# Designing a nanobody against a MazG domain protein

The target was the MazG nucleotide pyrophosphohydrolase domain-containing protein from *Anaerocolumna aminovalerica*.

Target sequence: MEKLKEIIKNVIDGIEVTTNLFYQQKNQEGFTELEGIIYLLNNMTNRVSELELEGNHVNIDIVKVNQILTDAMNALENLDTILLSDILNYELKEVLIEYQDSIL

Starting nanobody, numbered sequentially: QVQLVESGGGLVQPGGSLRLSCAASGIIDNFLFGGWYRQAPGKQRELVARSFFGFMIQYADSVKGRFTISRDNDKSTVYLQMNSLKPEDTAVYYCNIFVFPSDDGPLSESWGQGTQVTVSS

Predicted starting complex, target first:
């Protein structure tokens, strides 16, 4: 649980940095930071699976996260880094913040 | 500036295997997103597999458990391992990549010319 909380905090912080870079059209730096976010998200999904196999309930809507990531991949296929940033800021970050709030 | 060359297609019997390769020329460490698509005669192009930075892999339902996407950064190559092939897998297979620019310009995409895969007895 504690490692999952740290991963999620780092993803949220990374989204804020990454999307700010894309909004400034600093695309090379933005994509470099985006790679870090995707790596952390992969770690997050693995950690959620491990915890649930151990019998713990994790209150993260993984189905919704996967749909949001599919939408993000579609935005990239349309070469739209602004839409990508909006998806990260207003869809993905919100799901993760809801999780953080649920464990207070 | 990135050029893609697909290879590894051919004629195989049902149940057989093929390994497709997509070799990229140019700078690979800008490699953001890669995928394989296919188009059968008279059909629309469809997603087969795509990966986000080599993570977060998505497969079409029709190929899950039979196909595996991978990449080799040292060779600037993306692979599609195709096992348990069926006649329904007959199509031209295309790879694509999306690269982010070194000069903060717009994201760019590249497509290969395609490689034919034919599965028939």
């Amino acid at each position: 649980m504690e490692k999952l909380k740290e991963i999620i905090k780092n993803v949220i912080d990374g989204i804020e940095v990454t999307t700010n870079l894309f909004y400034q059209q600093k695309n090379q730096e933005g994509f470099t930071e985006l790679e870090g976010i995707i790596y952390l998200l992969n770690n997050m999904t693995n950690r959620v699976s491990e915890l649930e196999l151990e019998g713990n309930h994790v209150n993260i809507d993984i189905v919704k996260v996967n749909q949001i990531l599919t939408d993000a991949m579609n935005a990239l296929e349309n070469l739209d880094t602004i839409l990508l940033s909006d998806i990260l800021n207003y869809e993905l970050k919100e799901v993760l913040i809801e999780y953080q709030d649920s464990i207070l | 500036q990135v050029q893609l060359v697909e290879s590894g297609g051919g004629l195989v019997q049902p149940g057989g295997s093929l390994r497709l390769s997509c070799a990229a020329s140019g700078i690979i460490d800008n490699f953001l997103f890669g995928g394989w698509y296919r188009q059968a005669p008279g059909k629309q192009r469809e997603l087969v597999a795509r990966s986000f930075f080599g993570f977060m892999i998505q497969y079409a339902d029709s190929v899950k458990g039979r196909f595996t996407i991978s990449r080799d950064n040292d060779k600037s190559t993306v692979y599609l391992q195709m096992n348990s092939l069926k006649p329904e897998d007959t199509a031209v297979y295309y790879c694509n990549i999306f690269v982010f620019p070194s000069d903060d310009g717009p994201l760019s995409e590249s497509w290969g010319q395609g490689t034919q895969v034919t599965v028939s007895s």

All structures and binding changes were computed, reflecting how a model judged each variant's interface, and none was measured.

## Variant 1: R50D and F98K

In terms of predicted binding, R50D with F98K was a step backward from the starting design. In CDR2, R50 had formed a salt bridge with target E77 and a hydrogen bond with N74, while F98 in CDR3 had packed against target E77 and L79. The variant could not be placed reliably. An aspartate might repel E77, and a lysine might suit L79 poorly, but the effects were not separated.

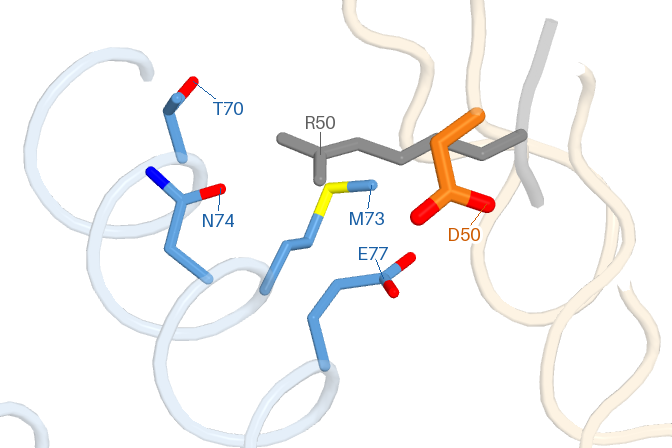
R50D near target M73, N74 and E77, with the old side chain gray, the new one orange and target residues blue. Only one of the repeated predictions is pictured each time, with dashes for its possible hydrogen bonds; the text counts only contacts that most of the models share.

## Variant 2: F52W, S102L and D104L

F52W, S102L and D104L together brought a predicted loss in complex formation. In CDR2, F52 had rested against target L34, I38, M73 and L76. In CDR3, S102 had only grazed target Q28, whereas D104 had hydrogen-bonded to the backbone of target N27 and Q28. No dependable pose emerged, perhaps because tryptophan was too bulky or because a leucine side chain cannot make those bonds.

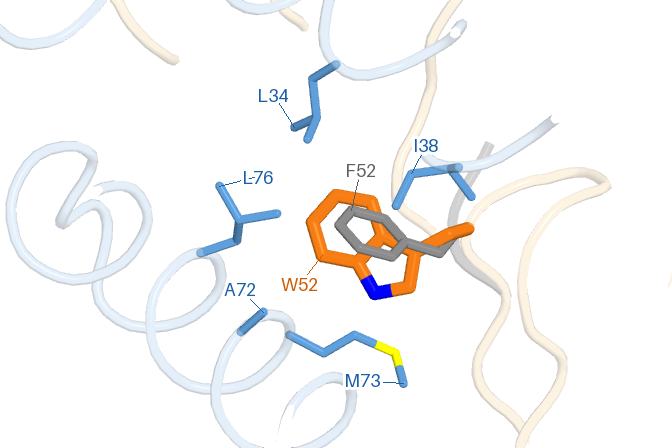
F52W laid onto the earlier pose, beside target L34, I38, M73 and L76.

## Variant 3: F53L

F53L appeared to impair predicted binding. The CDR2 phenylalanine had lain against L34, E35 and I38 on a target helix. With leucine the pose became uncertain, suggesting that a smaller, branched side chain could not replace the flat ring.

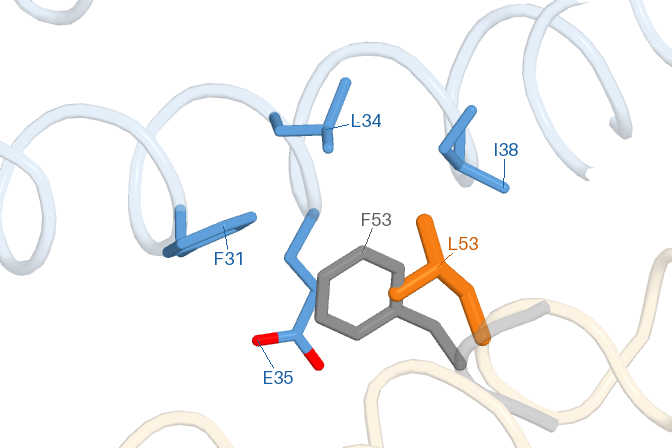
F53L laid onto the earlier pose, beside target L34, E35 and I38.

## Variant 4: M56F

M56F was predicted to bind better than the starting design and became the current lead. The new CDR2 ring kept methionine's contacts with target I38, L41 and L69 and also reached N42, although binder F100 lost touch with target Q28. A broader, stiffer side chain probably covered this largely nonpolar patch better.

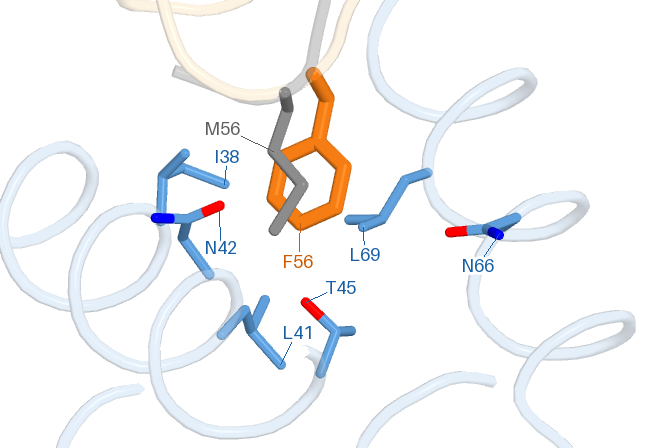
M56F beside target I38, L41, N42 and L69.

## Variant 5: F33I, F98I and F100L

For F33I, F98I and F100L together, the predicted consequence was a large gain, and all were carried forward. Position 33 in CDR1 moved from target L76 and E77 to M73 and L76. In CDR3, I98 retained target E77 and L79, while L100 added Q28 to the existing F31 contact. Binder F56 left target I38, L41 and N42 for N66 and M73. Smaller aliphatic side chains may have let the loops settle better, though no single change could be credited.

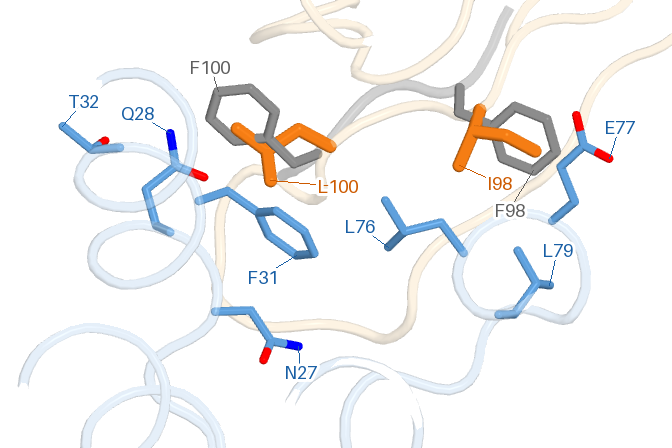
F98I and F100L near target Q28, F31, E77 and L79.

## Variant 6: I33Y, R50P and D104W

I33Y, R50P and D104W appeared to impair modelled binding severely, and no trustworthy pose remained. Proline could not reproduce R50's bonds to target N74 and E77, and tryptophan lacked the carboxylate that D104 had offered the backbone of target N27 and Q28. Tyrosine also put bulk where I33 had met target M73 and L76. Any of these could have contributed.

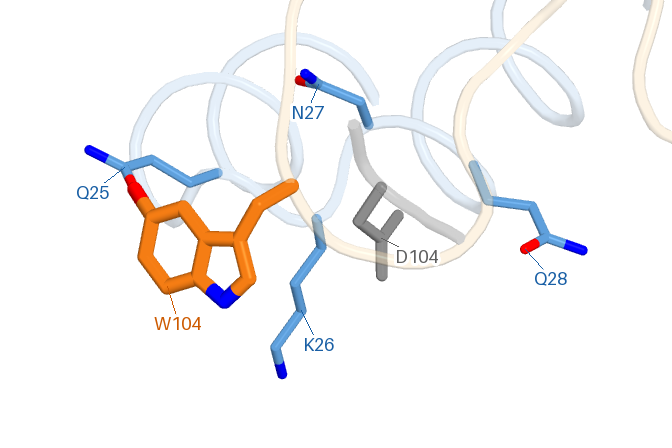
D104W near target K26, N27 and Q28.

## Variant 7: F55L

In predicted binding, F55L was neither a gain nor a loss, and the current lead stood. Leucine packed against target I38 and Y39 just as phenylalanine had, so this CDR2 position seemed not to need a ring.

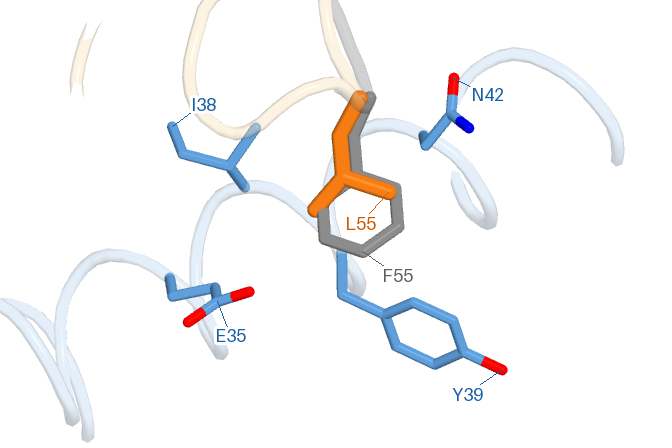
F55L beside target I38 and Y39.

## Variant 8: L107I

L107I made no clear difference to computed complex formation and was set aside. The CDR3 isoleucine kept leucine's contacts with target F31 and L79 but not T81, while binder N30 gained a hydrogen bond to target E35. Either isomer seemed adequate for this nonpolar site.

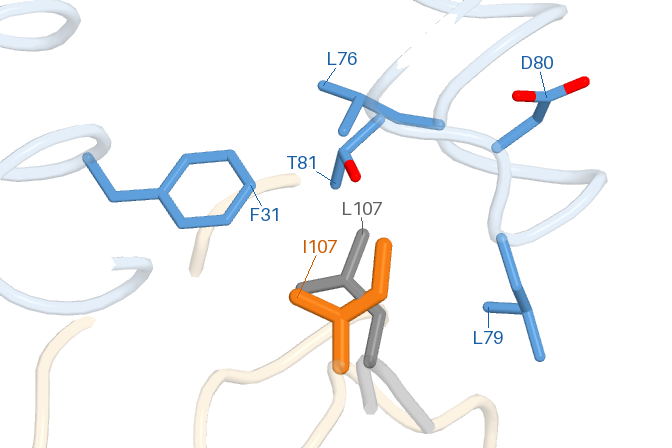
L107I near target F31, L79 and T81.

## Variant 9: L107T

L107T appeared to weaken predicted binding. Threonine touched only target F31, giving up L79 and T81, and binder I98 also lost L79. Unlike isoleucine, it was probably too short and polar to keep that target leucine covered.

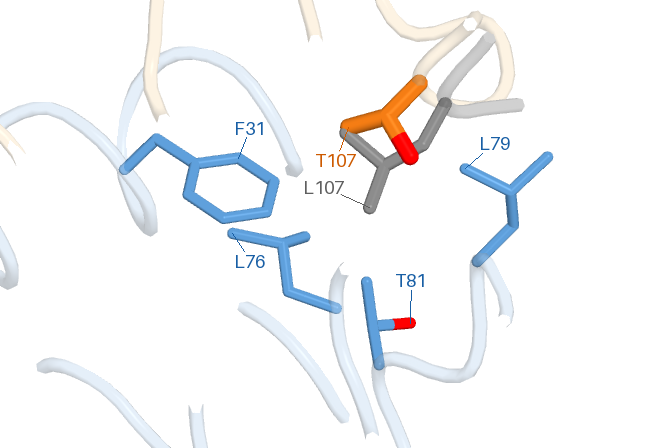
L107T near target F31, L76 and L79.

## Variant 10: F52L and L107I

F52L with L107I was a predicted improvement over the current lead and replaced it. L52 kept target I38 and M73 but released L34 and L76, while I107 again held F31 and L79 without T81. Because L107I alone had been neutral, F52L probably made the difference, at least alongside I107. The reduced contacts did not explain the gain.

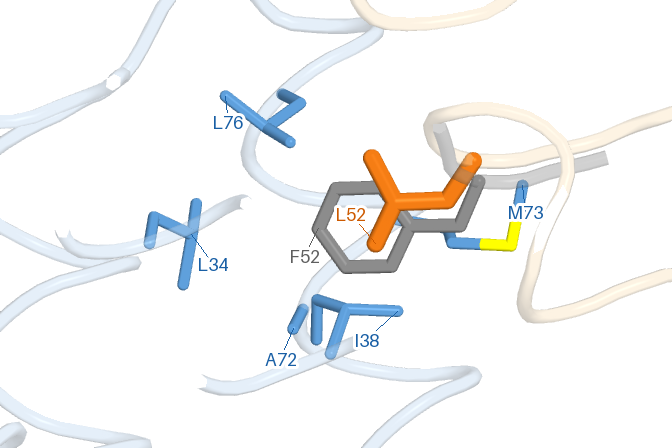
F52L among target L34, I38, M73 and L76.

## Variant 11: L52T and D103S

L52T with D103S left predicted complex formation about the same and was not kept. The nanobody, however, adopted a different pose. T52 met target E35 instead of I38 and M73, and position 103 in CDR3 exchanged a backbone hydrogen bond to target Q28 for a glancing contact with N66. The tie therefore said little about either change in the original pose.

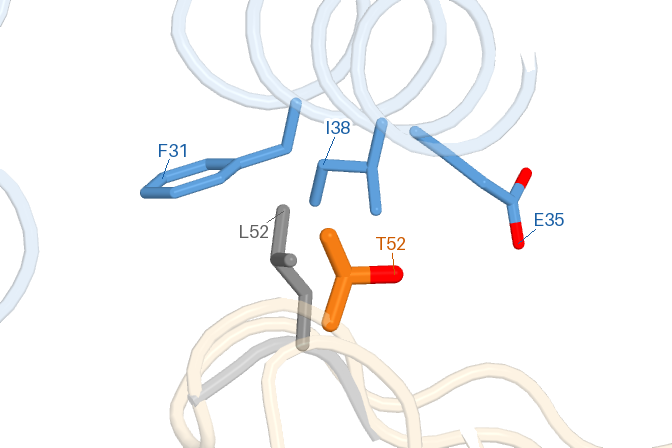
L52T near target F31, E35 and I38, with the old binder laid onto the new pose.

## Variant 12: E109F

E109F appeared to impair predicted binding sharply. The CDR3 glutamate had only brushed target E77 and L79, whereas phenylalanine packed against L79. Binder F55 and P101 gained contacts with target N42 and F31, respectively, but binder Q58 lost its hydrogen bond to target T70 and its packing on T70 and M73. The ring may have shifted the nanobody, trading an established anchor for new packing.

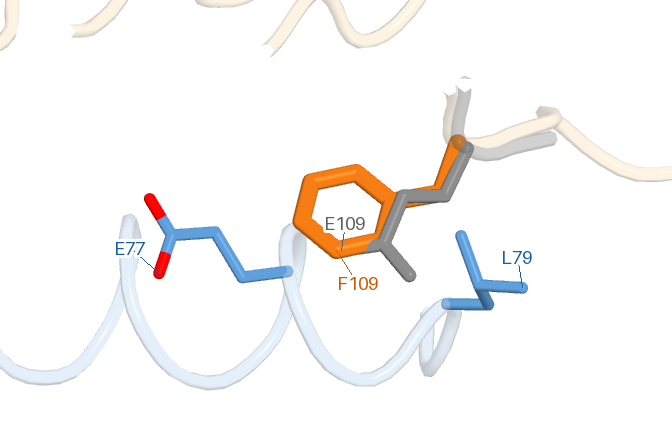
E109F beside target E77 and L79.

## Variant 13: F55L

In terms of predicted binding, F55L was this time an improvement, and it joined the current lead. Leucine again preserved the packing on target I38 and Y39, but its backbone now also hydrogen-bonded to target N42. With L52 and I107 present, the loop may have sat slightly differently. A change's value can depend on the rest of the sequence.

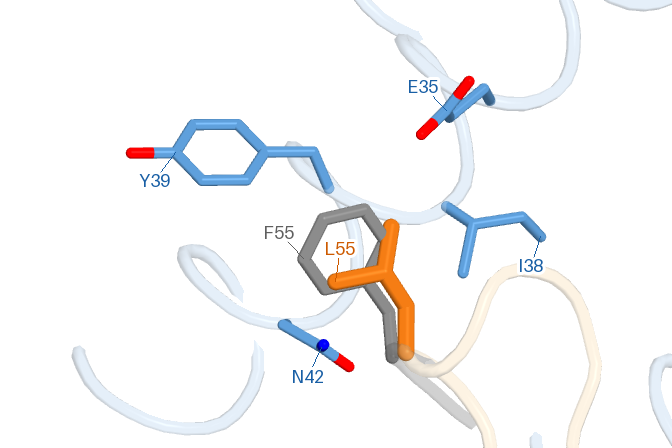
F55L beside target I38, Y39 and N42.

## Variant 14: I33V, F53Y and D104Y

I33V, F53Y and D104Y together produced a large predicted loss in complex formation. V33 kept target L76 but no longer reached M73. Y53 retained the phenylalanine's packing and added a hydrogen bond to the backbone of target F31. Y104 still touched target Q28 but lacked the aspartate's bonds to the N27 and Q28 backbone, and binder L55 lost its bond to target N42. These losses plausibly outweighed the new bond, though no change was isolated.

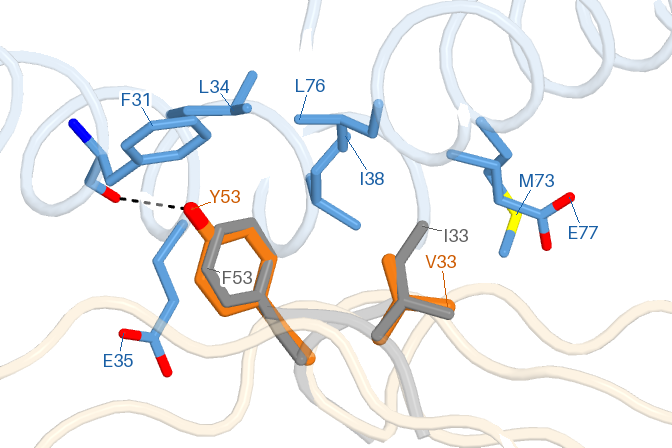
F53Y and I33V near target F31, L34, I38, M73 and L76.

## Variant 15: Q58E

Q58E appeared to have no effect on predicted binding, so glutamine stayed. The similarly shaped glutamate preserved this CDR2 position's hydrogen bond to target T70 and contact with M73, and added packing on T70. Either side chain can accept a hydrogen bond, which may explain the tolerance.

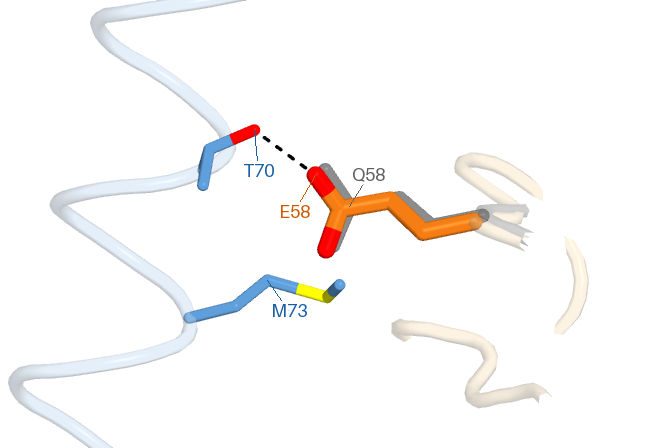
Q58E beside target T70 and M73.

## Variant 16: F53W

F53W was a large step backward from the current lead in predicted binding. Tryptophan kept target L34, E35 and I38 and reached F31, but binder L55 again lost its bond to target N42. The larger ring may have displaced CDR2. Since leucine had also fared worse, position 53 seemed sensitive to size and shape.

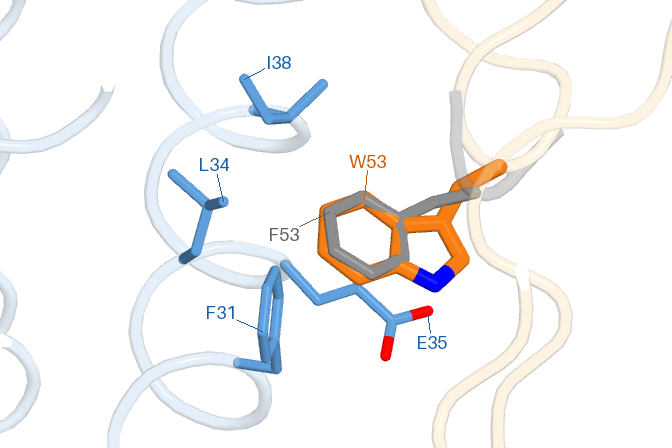
F53W beside target F31, L34, E35 and I38.

## What the predictions favor

The best design was variant 13, carrying F33I, F52L, F55L, M56F, F98I, F100L and L107I. It had a confidently modelled interface and was predicted to bind far better than the start.

Final sequence: QVQLVESGGGLVQPGGSLRLSCAASGIIDNFLIGGWYRQAPGKQRELVARSLFGLFIQYADSVKGRFTISRDNDKSTVYLQMNSLKPEDTAVYYCNIIVLPSDDGPISESWGQGTQVTVSS

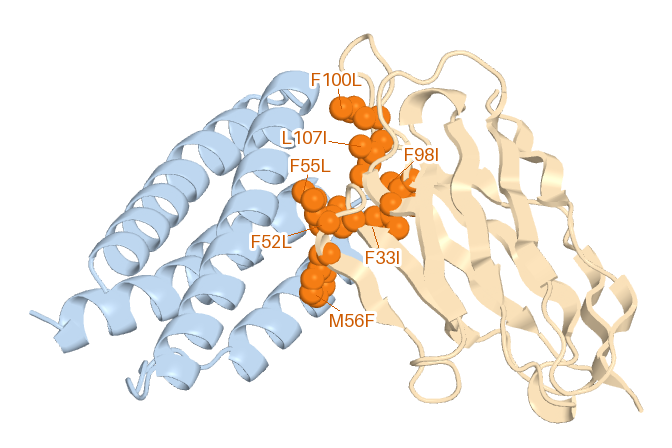
The final complex, with the target pale blue, the binder pale orange and changed side chains as orange spheres.

Across target F31, I38, M73, L76 and L79, the predictions favored medium-sized aliphatic side chains: isoleucine at binder positions 33 and 98, leucine at 52, 55 and 100, and either at 107. Phenylalanine was preferred at 53, against target L34, E35 and I38, and at 56, against target N66, L69 and M73.

Polar contacts completed the interface. Binder R50 engaged target N74 and E77, D104 held the backbone of target N27 and Q28, and glutamine or glutamate at 58 bonded to target T70. Every variant replacing R50 or D104 fared worse, though always alongside other changes. Binder Y37, never varied, also bonded to target E77.

The predictions argued against leucine or tryptophan at binder position 53, threonine at 107 and phenylalanine at 109. Added packing was no guarantee of better predicted binding, especially when hydrogen bonds to target N42 or T70 were lost.